A nanobody against the sulfurtransferase TusA

The starting design is a nanobody that rests its CDR2 and CDR3 loops against the strands and adjoining loops of TusA. Every structure here is predicted, and every outcome is computed from those structures rather than measured. Residues are numbered sequentially along each chain, not by an antibody scheme.

Target: MKKIFEKKRNILDLRGLYCPDVVSSLRKTMRNIKNGDIILVISDDISIKQDIQYFCNFMGHNILDYHDKYIPFRYLLKRGSSTIT

Starting design: QVQLVESGGGVVQTGDSLMLSCTVSGHTSSINILGWFRQTPRKQREFVAAILVSYDIEIYGNSVKGRFTVSRDNAKNMVYLRMNSLKPEDTAVYFCAVLTEEDSLSLEPEDLSYWGQGTQVTVSS

Folding the sequences together gives this model.
Amino acid sequence: MKKIFEKKRNILDLRGLYCPDVVSSLRKTMRNIKNGDIILVISDDISIKQDIQYFCNFMGHNILDYHDKYIPFRYLLKRGSSTIT
Amino acid sequence: QVQLVESGGGVVQTGDSLMLSCTVSGHTSSINILGWFRQTPRKQREFVAAILVSYDIEIYGNSVKGRFTVSRDNAKNMVYLRMNSLKPEDTAVYFCAVLTEEDSLSLEPEDLSYWGQGTQVTVSS
Repeated sequence: MKKIFEKKRNILDLRGLYCPDVVSSLRKTMRNIKNGDIILVISDDISIKQDIQYFCNFMGHNILDYHDKYIPFRYLLKRGSSTIT
Repeated sequence: QVQLVESGGGVVQTGDSLMLSCTVSGHTSSINILGWFRQTPRKQREFVAAILVSYDIEIYGNSVKGRFTVSRDNAKNMVYLRMNSLKPEDTAVYFCAVLTEEDSLSLEPEDLSYWGQGTQVTVSS
């Protein structure tokens, strides 16, 4: 039986977490999904936007969309090819 | 195509509760966001509450958080807005709306894909 109908939606919930572990959590999570997979990252902390931007630029991931007007703040990311883990 | 029909509007007193319903039909499998918006005369539509369908995450506008609850019944293709502790400033036409764009999570009214006709809510002093 194919698992298409059991397709998971990837989410990294950072609500209630305190820095400094945002980048570590991102690195760990992105390592566990495939190239081209999409993940939703949510947080109540506006400061993670810069961390996400730097992380994605360094690792070659794409930020497909983001919204930081209403809590939880939301970042939709797509895993790209990466030689760094 | 997605069709949306709101119901449950009416006239209530300050402090009352009210529940709005929205019947969702058509190509519902394409929906990423189920949301509620409101509008007063001569103002732009304002975000109220929404559900990110694939993630089951609720999002609330700043003025309604703690007072309003968005929910859904997938078996009935319904979305609800429970409004508690209503204030005169909550008076508006309330709209159900959806976003079907696959790679977007926008809550800006101009980005939404389909809209209902609206239901009037009036909160008296």

In CDR2, Tyr55 lies against the target's Arg9, Ile11 and Leu40, Ile57 against its Ile11 and Ile42, and Leu52 and Ile59 against its Arg74. In CDR3, the backbone of residues 105 and 106 hydrogen-bonds to the target strand bearing Asp65 and His67, and Glu108 forms a salt bridge with the target's Lys69. Each variant is built from, and compared with, the best design so far, called the incumbent.

The first variant changes Leu105 to Asn and Leu107 to Asp, and is predicted to strongly disfavor complex formation. The leucines had covered the target's Leu76 and Tyr70, respectively, and the variant finds no reliable pose. Polar groups probably pay to shed water here without gaining a partner.

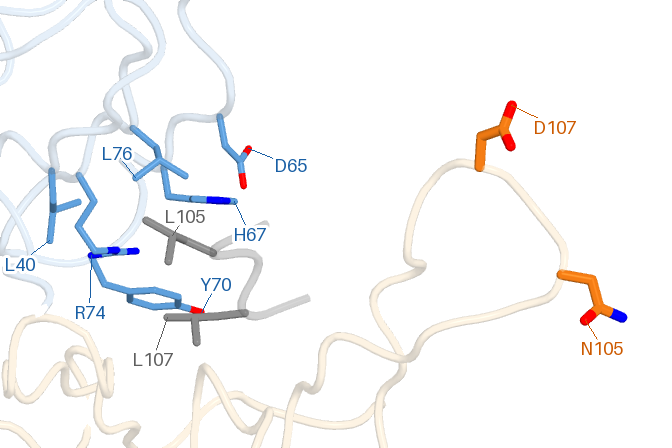
Leu105 to Asn and Leu107 to Asp are overlaid on the earlier pose near the target's Leu76 and Tyr70, with old side chains gray, new ones orange and target residues blue. Dashes in these pictures mark polar contacts in a single prediction; the text counts only contacts that most of the models share.

Changing Ser54 to Pro and Ile59 to Phe greatly destabilizes the modelled complex. Ser54 had touched the target's Arg9 and Ile59 its Arg74. No dependable pose remains, and either proline's constraint on the loop or phenylalanine's bulk could be responsible.

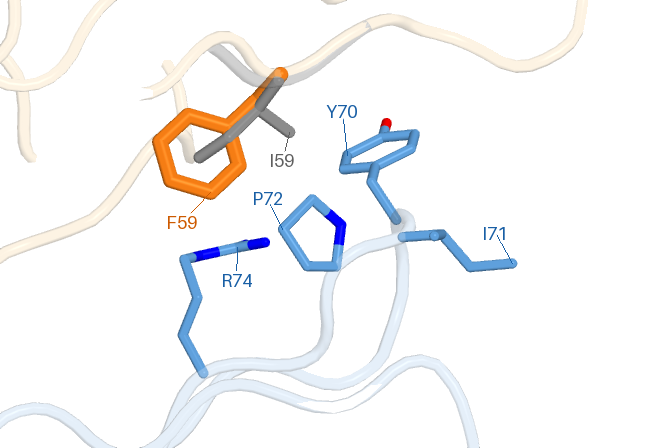
Ile59 to Phe is overlaid on the earlier pose beside the target's Tyr70, Pro72 and Arg74.

With Leu105 to Phe and Ser106 to Thr, the predicted hold on the target is looser. Phe105 still meets the target's Leu76, but the backbone hydrogen bonds to its Asp65 and His67 disappear, and Thr106 only grazes His67. The added bulk may ease the loop away from the strand.

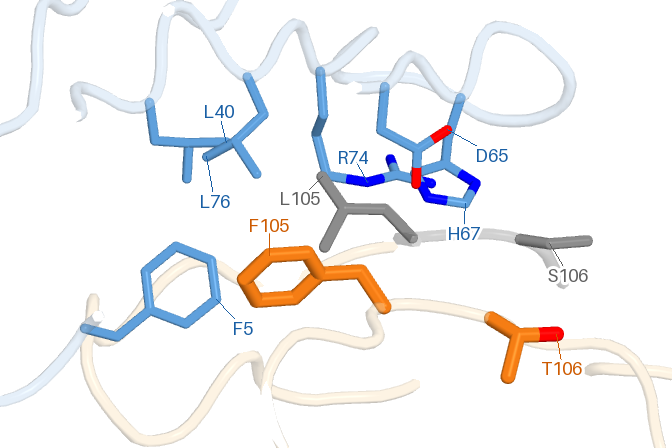
Leu105 to Phe and Ser106 to Thr are shown with the target's Asp65, His67 and Leu76.

For Tyr55 to Ile with Ile59 to Gln, the computed verdict is sharply reduced binding. The pair removes the ring spanning the target's Arg9, Ile11 and Leu40 and puts a polar group beside its Arg74. The placement becomes uncertain, perhaps because two nonpolar patches are disturbed together.

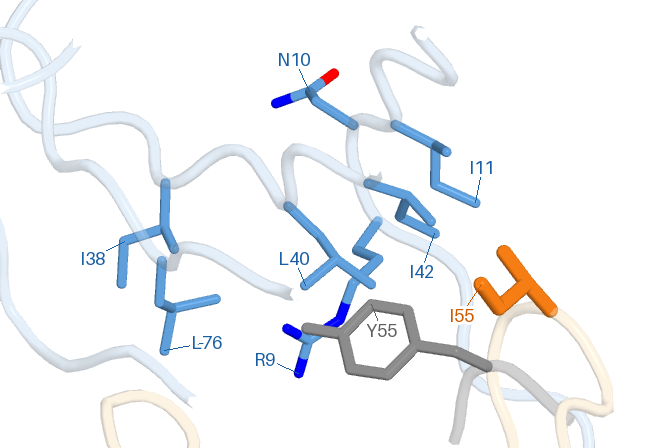
Tyr55 to Ile is shown among the target's Arg9, Ile11 and Leu40.

Tyr55 to Pro with Leu105 to Phe is predicted to leave complex formation about unaffected. Pro55 keeps only the target's Ile11, but Phe105 now reaches its Arg9 and Leu40 as well as Leu76. The backbone bonds from residues 105 and 106 are lost, while the binder's Asn32 and Ser54 gain hydrogen bonds to the target's Arg9. Gains and losses appear to cancel, and the starting design remains the incumbent.

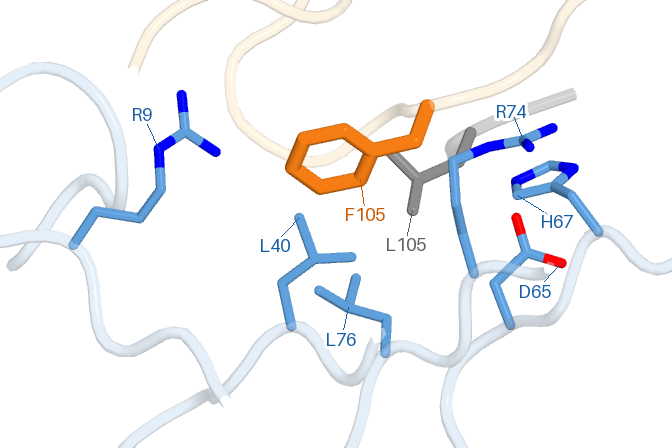
Leu105 to Phe is shown with the target's Arg9, Leu40 and Leu76.

Changing Leu105 to Trp and Leu112 to Met destabilizes the predicted complex. Trp105 contacts the target's Phe5 and Leu76 but gives up the backbone bonds to its Asp65 and His67. Residue 112 makes no lasting contact in either form, so the large ring is the likelier cause.

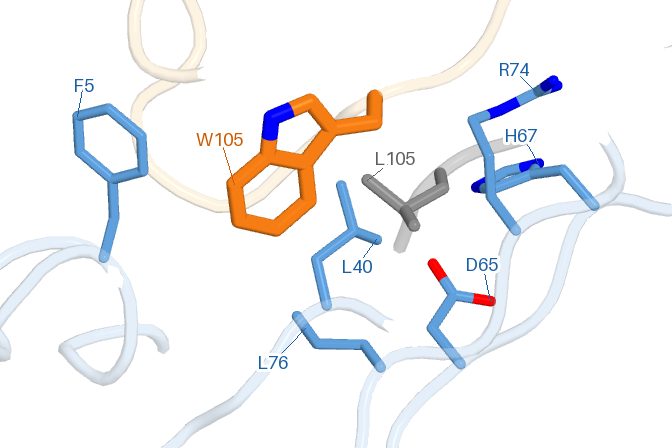
Leu105 to Trp is shown near the target's Phe5, His67 and Leu76.

With Leu52 to Ser and Asp103 to Trp, the modelled hold is firmer. Asp103 had only brushed the target, whereas Trp103 lies against its Arg9 and Ile38, where an indole can cover both arginine and aliphatic carbon. Ser52 lets go of the target's Arg74, and the binder's Ile57 shifts from Ile11 to that arginine. The new packing seems to outweigh the loss of Leu105's backbone bonds, and both substitutions enter the incumbent.

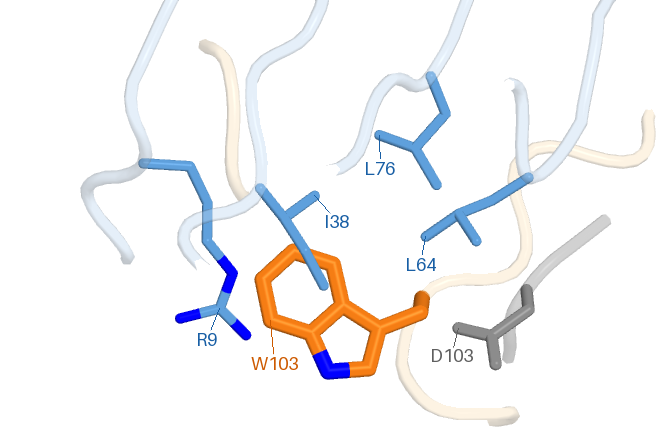
Asp103 to Trp is shown with the target's Arg9, Ile38 and Leu76.

The verdict on Trp103 to Asp with Glu108 to Gly is reduced predicted binding. The packing on the target's Arg9 and Ile38 goes, as does the salt bridge to its Lys69. This fits a useful role for tryptophan, although the two losses cannot be separated.

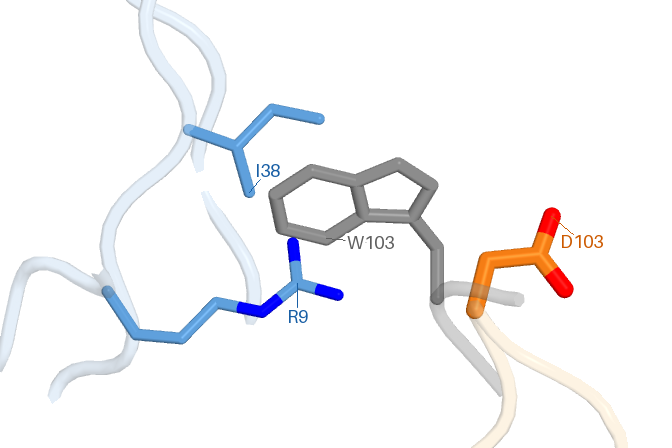
Trp103 to Asp is shown beside the target's Arg9 and Ile38.

Relative to the incumbent, Tyr55 to Phe with Ser106 to Thr seems to disfavor complex formation in the model. Phe55 keeps the target's Arg9, Asn10 and Leu40 but trades Ile11 for Leu76. Residue 106 skims the target's His67 before and after. Such small shifts do not clearly explain the decline, though Thr106 has now appeared in two weaker predictions.

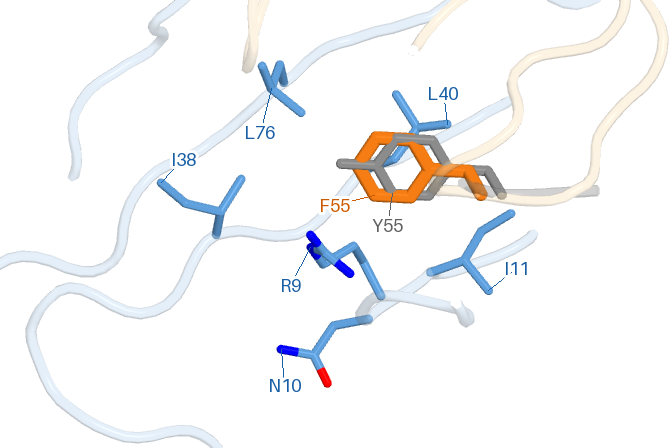
Tyr55 to Phe is shown among the target's Arg9, Asn10, Ile11, Leu40 and Leu76.

Changing Ile57 to Val and Leu107 to Tyr severely destabilizes the computed complex. Ile57 had lain on the target's Ile42 and Arg74, and Leu107 on its Tyr70. With no trustworthy pose to inspect, a gap left by valine and crowding by tyrosine are both plausible.

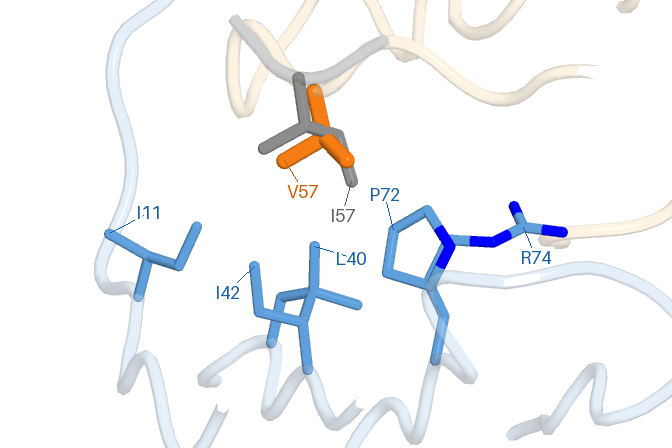
Ile57 to Val is shown near the target's Ile11, Ile42 and Arg74.

With Ser54 to Gly and Leu105 to Ile, the predicted hold is firmer. Gly54 gives up packing on the target's Arg9 but keeps the main-chain hydrogen bond to it. Leu105 had been resting on the target's Leu40, while Ile105 also reaches His67 and Arg74 and makes a backbone bond to the latter. Branching nearer the backbone may fit this surface better, though glycine could contribute. Both substitutions are carried forward.

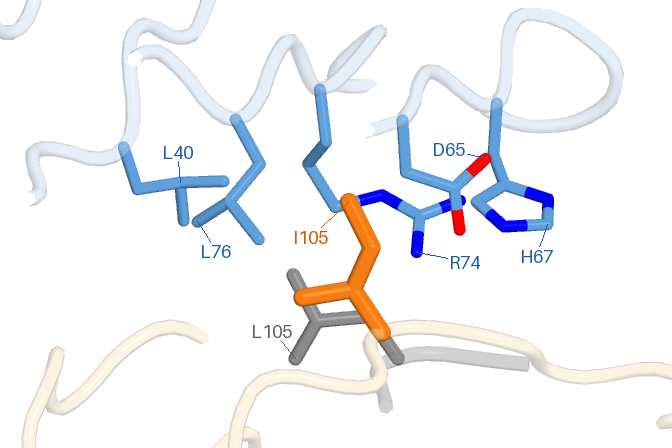
Leu105 to Ile is shown with the target's Leu40, His67 and Arg74.

For Glu58 to Ile with Ile105 to Val, the prediction is much reduced binding. Glu58 had only grazed the target's Pro72, while Ile105 sat among its Leu40, His67 and Arg74. No convincing pose emerges. Valine may be too short for that space, or the glutamate may matter in ways its contacts do not show.

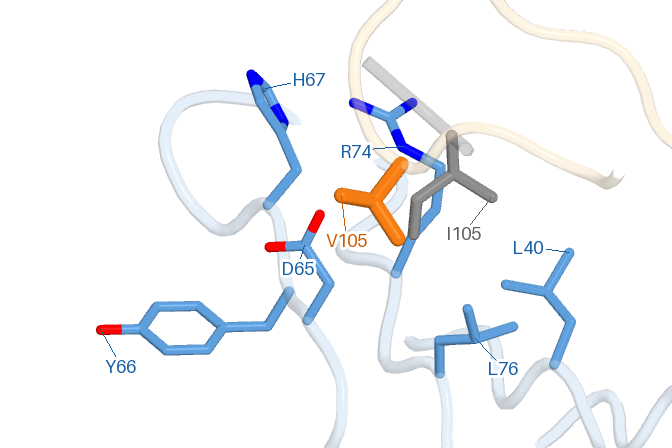
Ile105 to Val is shown near the target's Leu40, His67, Arg74 and Leu76.

Ser30 to Leu with Ser106 to Glu is expected to strongly disfavor complex formation. The serines had made only glancing contact with the target's Lys7 and His67, respectively, so lost contacts hardly explain the uncertain pose. Larger side chains may lack room at these margins.

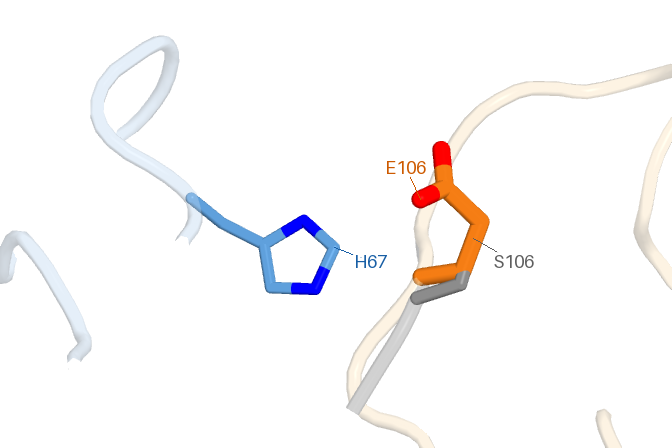
Ser106 to Glu is shown beside the target's His67.

Changing Glu58 to Gln and Trp103 to Lys greatly destabilizes the predicted complex, which has no reliable pose. Lysine removes the ring from the target's Arg9 and Ile38 and could bring like charges together. Position 58, marginal beside the target's Pro72, again changes too, so the cause is not isolated.

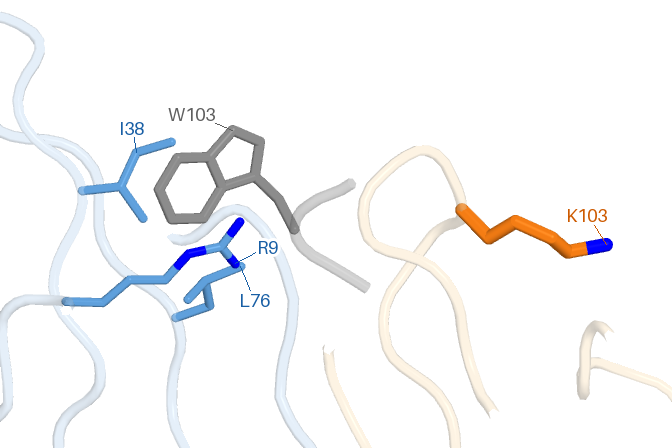
Trp103 to Lys is overlaid on the earlier pose near the target's Arg9, Ile38 and Leu76.

With Ser52 to Leu and Leu107 to Val, the computed hold is firmer. The restored Leu52 lightly touches the target's Leu40 and Arg74, and Val107 keeps its Tyr70 while releasing Arg74. The binder's Ile57 also leaves that arginine, and Ile105 loses its backbone bond there, but Glu102 gains a salt bridge to the target's Arg9. A small resettling that favors this charge pair may explain the gain. This variant becomes the incumbent.

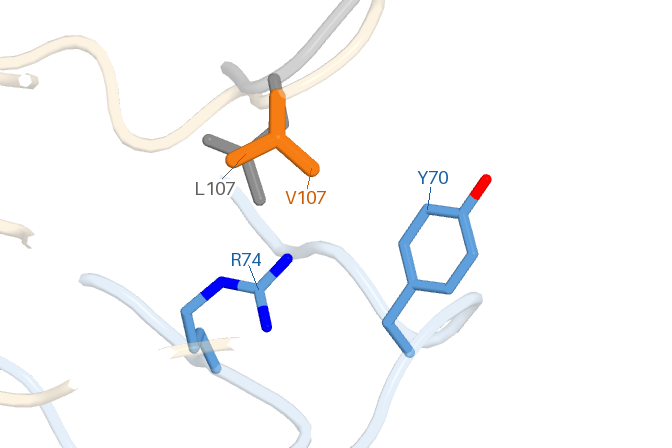
Leu107 to Val is shown with the target's Tyr70 and Arg74.

The modelled verdict on Ile31 to Pro with Ile105 to Asp is far weaker binding. Ile31 had no steady contact, but Ile105 lay among the target's Leu40, His67, Arg74 and Leu76. The variant cannot be placed with confidence. Burying a carboxylate against leucines is probably costly, and proline may also distort CDR1.

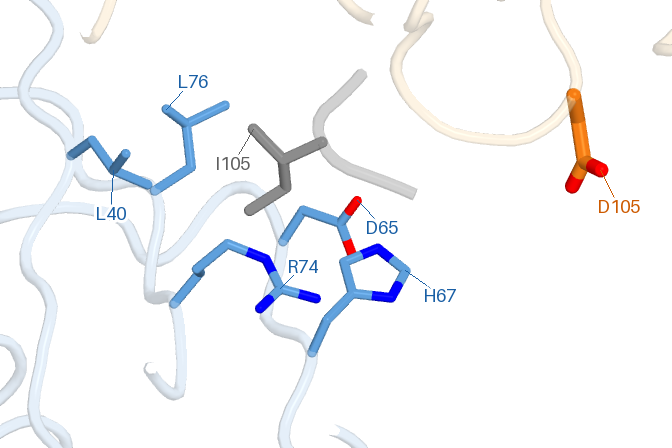
Ile105 to Asp is overlaid on the earlier pose among the target's Leu40, His67, Arg74 and Leu76.

Ile59 to Leu with Glu102 to Gln is predicted to strongly disfavor complex formation. Leu59 keeps the target's Arg74 and adds its Pro72, but Gln102 loses both the salt bridge and the backbone bond to its Arg9. The hydrogen bonds from the binder's Asn32 and Gly54 to that arginine vanish too, suggesting that the charge pair steadies a wider network.

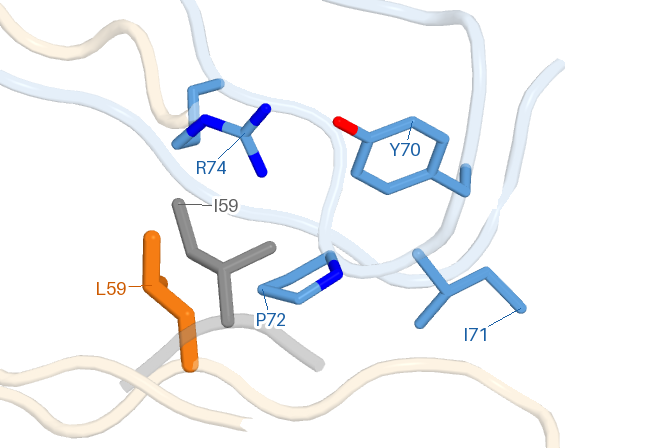
Ile59 to Leu is shown with the target's Tyr70, Pro72 and Arg74.

Changing Ser30 to Lys and Leu52 to Arg severely destabilizes the modelled complex and leaves its pose unresolved. Ser30 had no lasting contact, and Leu52 had brushed the target's Leu40 and Arg74. Added positive charge is probably unwelcome on a site already rich in arginine and lysine.

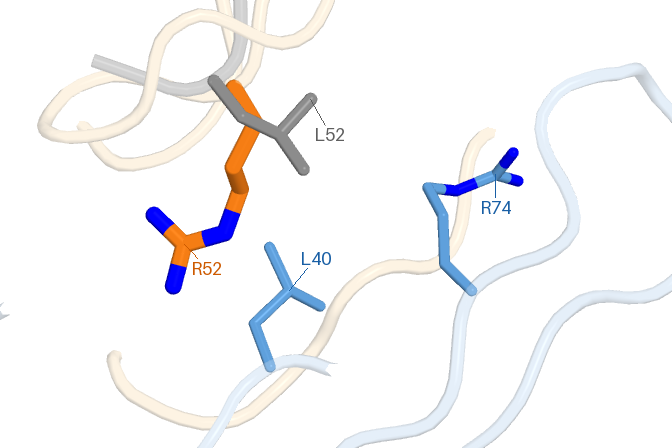
Leu52 to Arg is shown near the target's Leu40 and Arg74.

The best design overall carries Ser54 to Gly, Asp103 to Trp, Leu105 to Ile and Leu107 to Val. It is predicted to bind far better than the start, with moderate confidence in its interface.

Final design: QVQLVESGGGVVQTGDSLMLSCTVSGHTSSINILGWFRQTPRKQREFVAAILVGYDIEIYGNSVKGRFTVSRDNAKNMVYLRMNSLKPEDTAVYFCAVLTEEWSISVEPEDLSYWGQGTQVTVSS

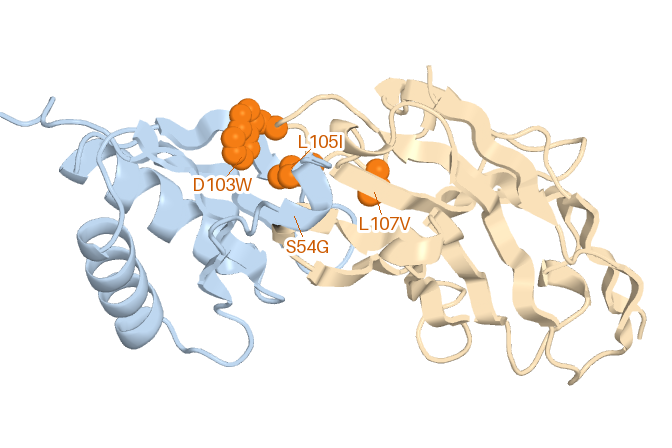
The whole final complex is shown with the target pale blue, the binder pale orange and side chains that differ from the start as orange spheres.

The predictions favor a binder that surrounds the target's Arg9 and covers the neighboring strands with well-fitted nonpolar groups. Around that arginine they favor an acid at binder position 102, hydrogen bonds from Asn32 and the Gly54 backbone, and the rings of Tyr55 and Trp103. Isoleucine suits position 105, over the target's Leu40, His67, Arg74 and Leu76, and positions 57 and 59, against its Ile42 and Arg74. At the edge, a compact aliphatic residue at 107 joins the binder's Phe47 on the target's Tyr70, and Glu108 pairs with its Lys69.

The predictions argue against polar groups at 105 or 107, large rings at those positions, added positive charge near the target's arginines, and enlarging Ser106. Because substitutions always came in pairs, these are inferred preferences, best supported where several variants agree.